Redesigning a minibinder against a DUF3568 family protein

The starting design is a three-helix minibinder of 92 residues that sits against its target, a DUF3568 family protein, mainly through its first two helices.

Target: MKRTSRFPFMLLAAAALLLAASQQKANAGKHSLNPVADTPCLVKSETAYDFADSLRKKVYALIEDRIAGGIEEKGTVTWENSPDAPEYYHITLRRNKLSIRYKGTVCQDADKLIAQHIDSCRADLKKLLNK

Starting design: SEEELEDLYSQALFFFIKAKRLLKRPQTPKVKLRVYKVAKMALKKAEETLQVIKDSGNESEEYKETESVAKMIKAFAEQVIKDYEEDQAALQ

In silico complex, binder last:
Amino acid sequence: MKRTSRFPFMLLAAAALLLAASQQKANAGKHSLNPVADTPCLVKSETAYDFADSLRKKVYALIEDRIAGGIEEKGTVTWENSPDAPEYYHITLRRNKLSIRYKGTVCQDADKLIAQHIDSCRADLKKLLNK
Amino acid sequence: SEEELEDLYSQALFFFIKAKRLLKRPQTPKVKLRVYKVAKMALKKAEETLQVIKDSGNESEEYKETESVAKMIKAFAEQVIKDYEEDQAALQ
């Protein structure tokens, strides 16, 4: 029987991610790196938003609540995880422009934890900016 | 509600995983600050998850496992926050 409940899926995803993190130290040799023509399940997306200057603080607060870890340098705020993660993102907030970039190689939608959070962030942004 | 719990737990896991991966990078001041901010959110979401579980009274295996993971995330985040704040106090 196939359940669609998110609880068992969430627990399985957490266990798999913790196991993967504990195994990273075992990777050693790279004598023969064959370039693979295709990466299965590769998804890339980039969305851009323009908004009135008066909304910048609300946009910042929204992203910080959903993503966290924003770092401001020279008037630009960035949010980013590790570039080698199975789901990578890079978010840039300027004065009145926002860019959200995603790249993932996780095959099962139920395992795309970061994509789900990026999508939630996009939904909140659409609500904020579309009126 | 179960949907609220699922959302909070998913967020706690997201912040936990992000913090763990960032801790494997060279710990420059920029990366340290990013880890600190992420850990504070991981702690917030883990505590909210635990509160929803407590309020539910549910003792199923799924809820018990969720509680166990959320407690681990809370302990991890508390340590990261403590280390950062002690380091910043020493730099003053």
């Amino acid at each position: 029987m196939k359940r669609t409940s998110r609880f068992p899926f969430m627990l399985l995803a957490a266990a798999a991610l913790l196991l993967a993190a504990s195994q990273q130290k075992a990777n050693a040799g790279k004598h023969s790196l064959n370039p693979v023509a295709d990466t299965p399940c590769l998804v890339k997306s980039e969305t851009a938003y323009d908004f009135a200057d008066s909304l910048r603080k609300k946009v910042y607060a929204l992203i910080e609540d959903r993503i966290a870890g924003g770092i401001e340098e020279k008037g630009t705020v960035t949010w980013e995880n590790s570039p080698d993660a199975p789901e990578y993102y890079h978010i840039t907030l300027r004065r009145n422009k926002l860019s959200i970039r995603y790249k993932g190689t996780v095959c099962q939608d139920a395992d795309k934890l970061i994509a789900q959070h990026i999508d939630s962030c996009r939904a909140d942004l659409k609500k904020l900016l579309n009126k | 509600s179960e949907e609220e719990l699922e959302d909070l737990y998913s967020q706690a896991l997201f912040f936990f995983i992000k913090a763990k991966r960032l801790l494997k990078r060279p710990q420059t001041p920029k990366v340290k600050l990013r880890v600190y901010k992420v850990a504070k959110m991981a702690l917030k979401k883990a505590e909210e998850t635990l509160q929803v579980i407590k309020d539910s009274g549910n003792e199923s295996e799924e809820y018990k496992e969720t509680e166990s993971v959320a407690k681990m995330i809370k302990a991890f985040a508390e340590q990261v926050i403590k280390d950062y704040e002690e380091d910043q106090a020493a730099l003053q």

Helix 1 runs beside the target's N-terminal stretch and sets F14 against target I67, L113, I114 and H117. Helix 2 follows the target from D65 through a glycine-rich loop to E73, while helix 3 touches only the N-terminal stretch. All structures and binding outcomes here are computed predictions, with no measurements behind them.

1. The first variant carries F15L, R25F and V31M. Binder F15 rests on target R66, I67 and A68, R25 grazes target S82 and D84 from a loop, and V31 has no lasting contact. Swapping in these residues is predicted to make a much stronger binder, which becomes the running best. L15 only brushes its old partners, while F25 packs against target S82 and P83. Binder L22 and K45 also reach target S82 and D65, respectively. Less bulk at 15 may let both helices settle, though no swap can be credited alone.

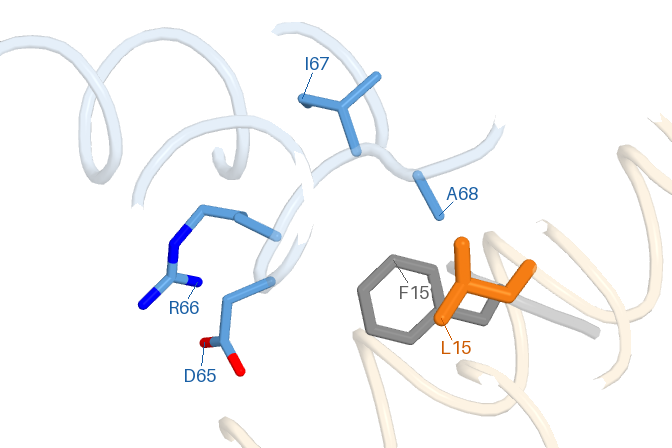
F15L beside target D65, R66, I67 and A68, with the old side chain gray, the new one orange and target residues blue. The close-ups each come from a single predicted structure, whose polar contacts are dashed; the text follows the consensus of the predictions, so the two can differ.

2. Next come L15V, F25Y and K37R. Binder L15 skims target R66 to A68, F25 covers target S82 and P83, and K37 lies on target G69 and hydrogen-bonds to the G70 backbone. The model suggests that these swaps leave affinity far lower. V15 just reaches target A68, Y25 keeps only S82, and R37 trades the backbone bond for glancing contacts. Loosening three sites together probably accounts for the loss.

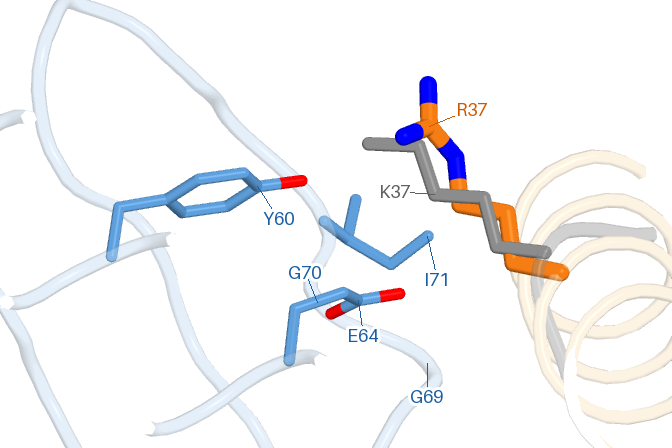
K37R with target Y60, E64, G69, G70 and I71.

3. This variant combines E6S, I17M and T66L. Binder E6 forms a salt bridge with target R6, I17 touches target L17, and T66 on helix 3 has no regular partner. It is predicted to bind about as tightly as the running best and is not kept. The bridge goes, while M17 adds target A21 and L66 finds target M10. Either these changes cancel or the N-terminal contacts matter little.

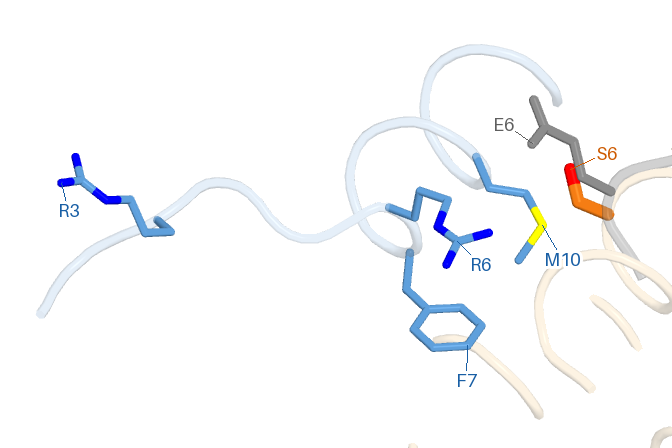
E6S with target R3, R6, F7 and M10.

4. Here the swaps are F25L, R34H and M72W. Binder F25 sits on target S82 and P83, R34 on helix 2 hydrogen-bonds to the backbone of target G69 and T78, and M72 is off the interface. In the model, the variant seems to bind far less strongly than the running best. The pose shifts, L25 loses contact, and H34 keeps the bond to target G69 but not T78. Histidine is probably too short to span both, though the other swaps may contribute.

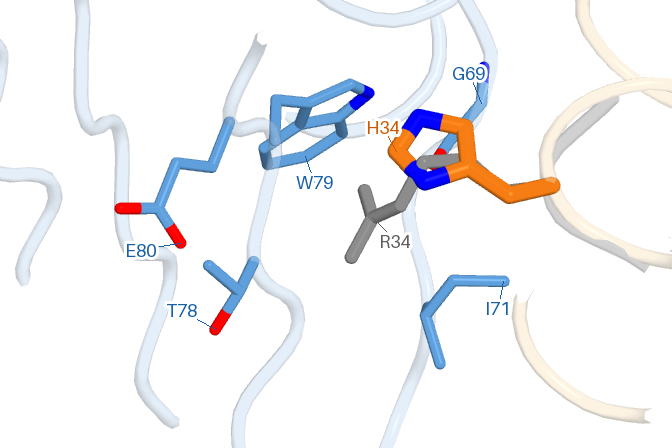
R34H with target G69, I71 and T78.

5. E6Y, D7Y and F14Y all fall on helix 1. Binder E6 and D7 pair with target R6 and R66, respectively, and F14 lies among target I67, Y89, L113, I114 and H117. The computed call on binding is unfavorable. Y6 moves onto target F7 and its neighbors, Y7 replaces the salt bridge with a hydrogen bond, and Y14 loses target Y89 and L113. Binder S10 and Q11 also release target H117, suggesting that the rings unsettle this helix.

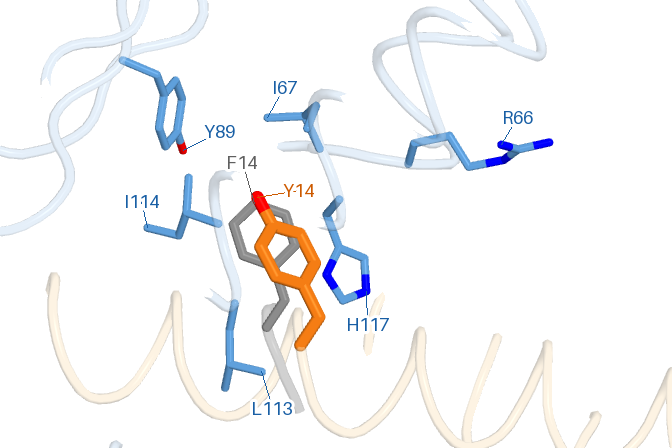
F14Y with target I67, Y89, L113, I114 and H117.

6. The next swaps are Y9R, I17L and M41F. Binder Y9 grazes target L11, I17 meets target L17, and M41 on helix 2 lies across target D65 and A68. Together they leave a weaker predicted binder. R9 has no steady partner, L17 switches to target L18, and F41 adds target E64. Binder K37 now pairs with that glutamate and stops packing against target G69, so a disturbed hold on the loop may be the cost.

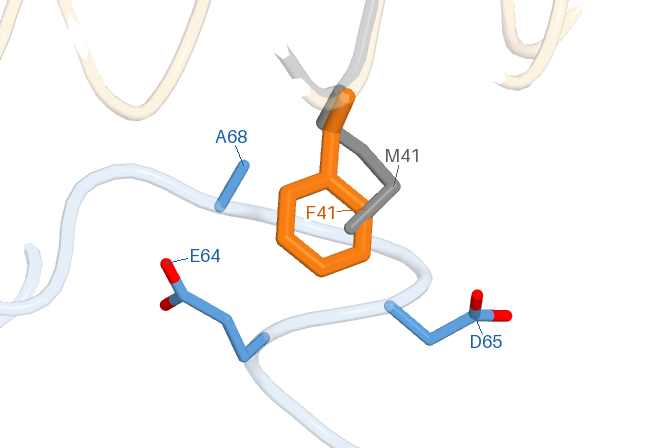
M41F with target E64, D65 and A68.

7. This variant carries S10N, Q11W and R34Y. Binder S10 hydrogen-bonds to target H117, Q11 leans on the same histidine, and R34 links the backbone of target G69 and T78. Swapping in these three is expected to give a much weaker binder. No reliable pose emerges, so new contacts cannot be read. Tyrosine lacks arginine's multiple hydrogen-bond donors, a plausible cause, as is crowding around the histidine.

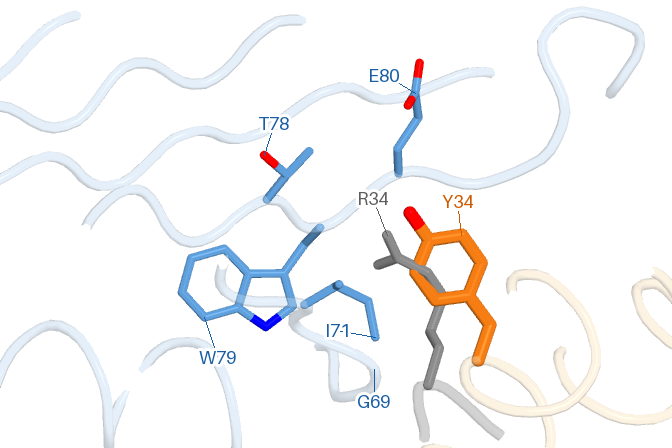
R34Y with target G69, I71 and T78.

8. Now take E3W, D7Q and M41K. Binder E3 touches target R3, D7 pairs with target R66, and M41 covers target D65 and A68. The model suggests that affinity stays about where it was, and the running best stands. W3 and Q7 lose contact, but K41 preserves packing against both residues and adds a salt bridge to target D65. Lysine's long aliphatic stem can apparently stand in for methionine, and its charge may offset the lost bridge.

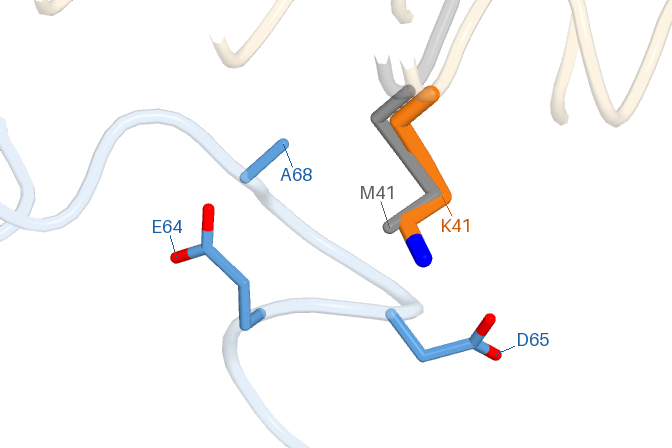
M41K with target E64, D65 and A68.

9. F25K comes with T66V and F76Y. Of the old residues, only binder F25 engages the target, at S82 and P83. The variant is predicted to bind about as tightly as the running best and is set aside. K25 forms a salt bridge with target D84, V66 brushes target L11, and Y76 stays clear. A charge pair may compensate for the ring's packing, although the original arginine only grazes this loop.

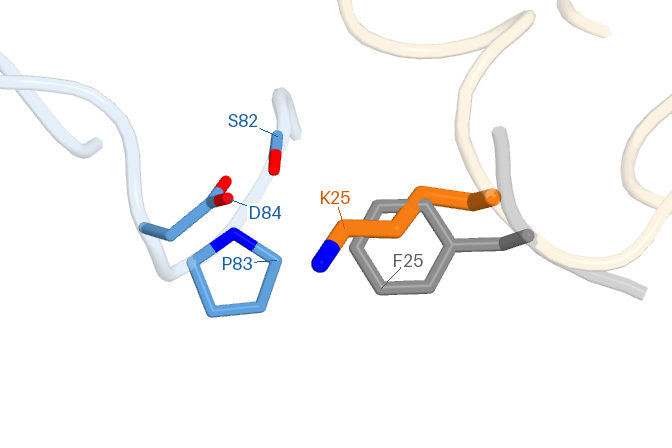
F25K with target S82, P83 and D84.

10. Next are M41N, E65A and T66A. Binder M41 rests on target D65 and A68, E65 skims target L11, and T66 makes no lasting contact. The modelled variant seems to bind less strongly than the running best. N41 bonds to the backbone of target E64 but no longer packs against D65, and helix 1 loses contacts with target R66 and H117. A short polar side chain may seat helix 2 differently, though the alanines could share the blame.

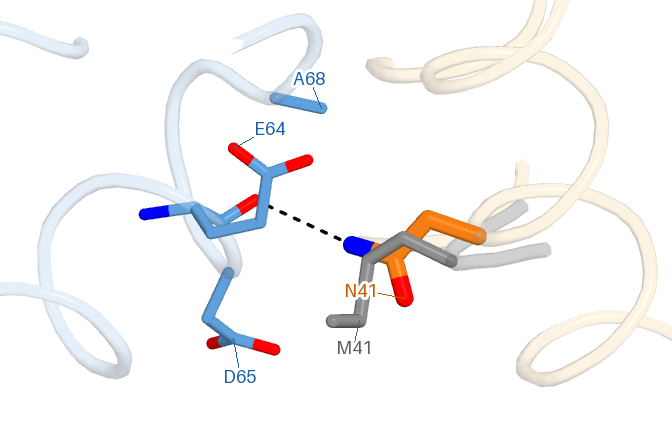
M41N with target E64, D65 and A68.

11. This variant has R21I, K24W and K45H. Binder R21 grazes target Q24 and the loop around D84, K24 touches target K25, and K45 pairs with target D65. The computed call on binding is neutral, and the swaps are not kept. I21 only brushes target Q24, W24 retains target K25, and H45 hydrogen-bonds to target D65. Binder Q11 leaves target H117 for the backbone of D65 and R66, so gains and losses may balance.

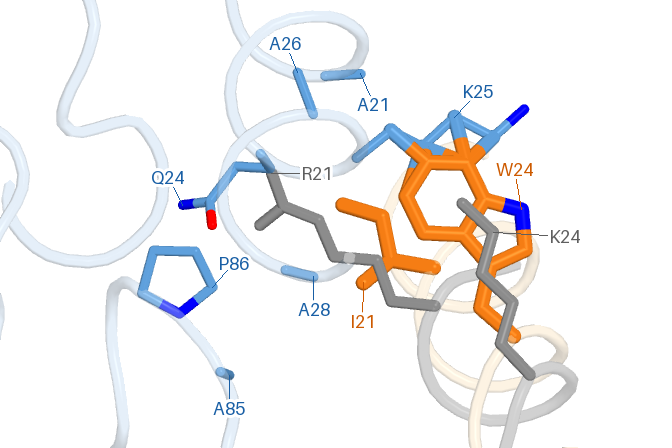
R21I and K24W with target Q24, K25, A85 and P86.

12. Here we have F14V, M41Q and M72Q. Binder F14 fills the patch around target I67, L113 and H117, M41 covers target D65 and A68, and M72 has no partner. These swaps leave a weaker predicted binder. V14 keeps only target L113 and H117, and Q41 hydrogen-bonds to target D65. Binder K45 stops packing against that aspartate, and D7 loses its bridge to target R66. Either interface swap could be responsible.

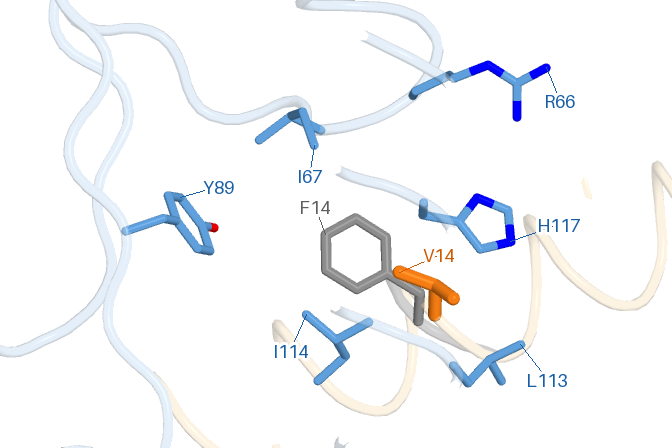
F14V with target I67, Y89, L113, I114 and H117.

13. L5V, F14N and D87E follow. Binder F14 contacts target I67, Y89, L113, I114 and H117, while L5 and D87 have no steady partners. Swapping in these residues is predicted to give a stronger binder, and it becomes the running best. V5 and E87 remain off the interface, N14 touches just target L113 and H117, and binder L15 now settles on target I67. That packing may help, but valine at 14 has the same partners in a variant that fares worse, so the contacts do not fully explain the gain.

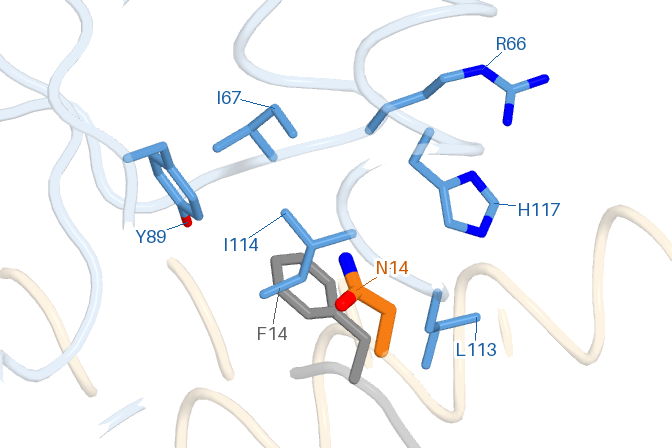
F14N with target I67, Y89, L113, I114 and H117.

14. On that background come L13M, I17L and K18W. Binder L13 and I17 graze target L113, while K18 hydrogen-bonds to target Y89 and the backbone of I67 and A68. The model suggests that the swaps leave affinity lower. The pose shifts, positions 13 and 17 lose contact, and W18 exchanges lysine's bonds for broad packing and a bond to the target R66 backbone. Binder D7 and S10 lose their polar contacts too. This site probably suits a slender amine better than a bulky ring.

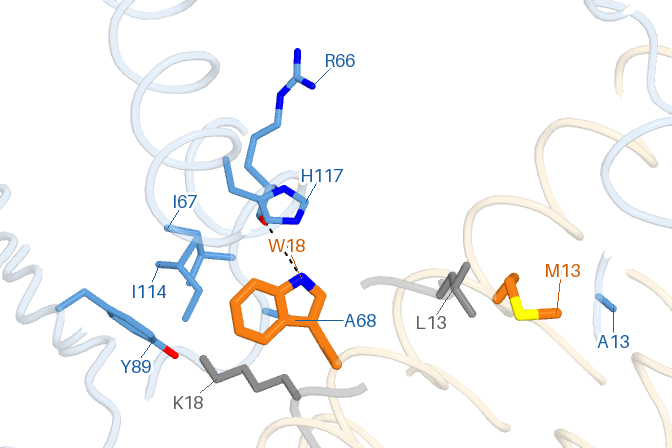
K18W and L13M with target R66, I67, A68, Y89 and H117.

15. This variant combines E2D, D7W and L15R. Binder E2 pairs with target R3 and R6, D7 pairs with target R66, and L15 rests on target I67. It is predicted to bind far less tightly than the running best. The placement is too uncertain to assign contacts. Setting arginine against an isoleucine, close to target R66, while removing a neighboring acid could well be costly.

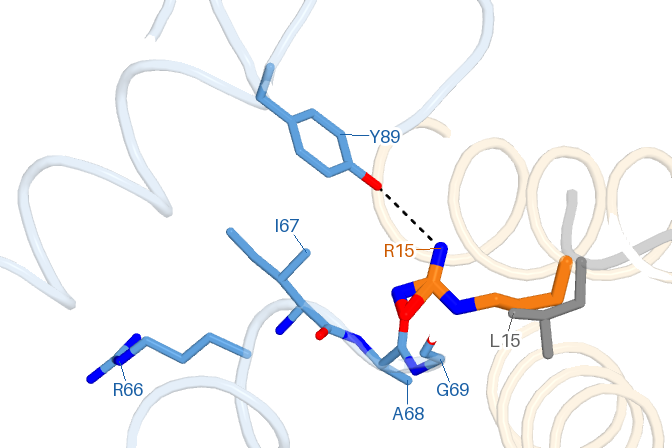
L15R with target R66, I67, A68, G69 and Y89.

16. The swaps here are D7N, N14D and R21K. Binder D7 and R21 form salt bridges with target R66 and D84, respectively, and N14 lies against target L113 and H117. The modelled variant seems to bind far less strongly than the running best, with no dependable pose to inspect. Positions 7 and 21 tolerate other swaps on the earlier background, so a partly buried charge at 14 is a reasonable but unproven suspect.

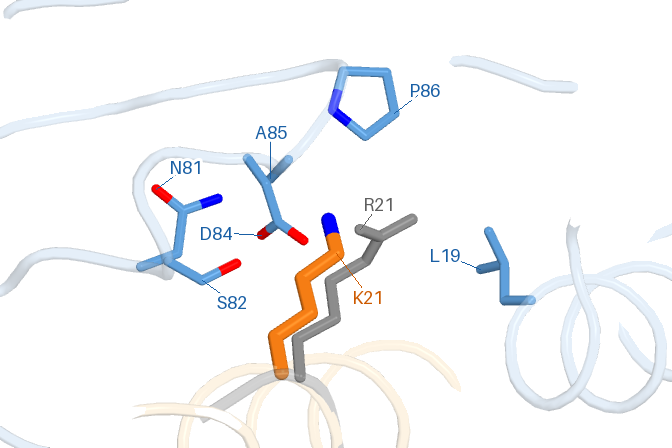
R21K, laid onto the earlier design's pose, with target S82, D84, A85 and P86.

The best design overall is variant 13, which carries L5V, F14N, F15L, R25F, V31M and D87E and is predicted to bind far better than the start.

Final design: SEEEVEDLYSQALNLFIKAKRLLKFPQTPKMKLRVYKVAKMALKKAEETLQVIKDSGNESEEYKETESVAKMIKAFAEQVIKDYEEEQAALQ

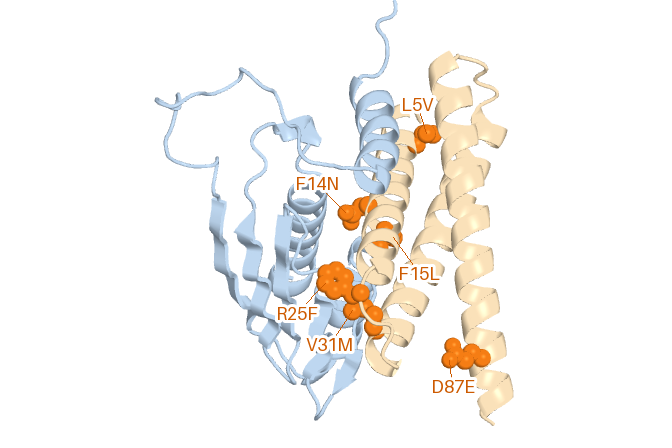
The final complex, with the target pale blue, the binder pale orange and side chains that differ from the start as orange spheres.

The predictions favor a binder that grips the target from D65 to I71 between helices 1 and 2. The exposed backbone there suits long hydrogen-bond donors, namely binder K18, R34 and K37, supported by nonpolar L33 on target I71 and V38 on target A68. Target D65 suits methionine or lysine at binder position 41, with K44 and K45 supplying opposite charge. At the target loop from S82 to D84, the predictions favor phenylalanine at binder position 25 and tolerate lysine. On helix 1 they favor leucine at 15 against target I67, and S10, Q11 and a neutral N14 around target H117.

The swaps to avoid are rings at binder positions 18, 34 and 41, amides at 41, valine or arginine at 15, and an acid at 14. Each is seen only alongside other swaps, so these preferences remain inferences.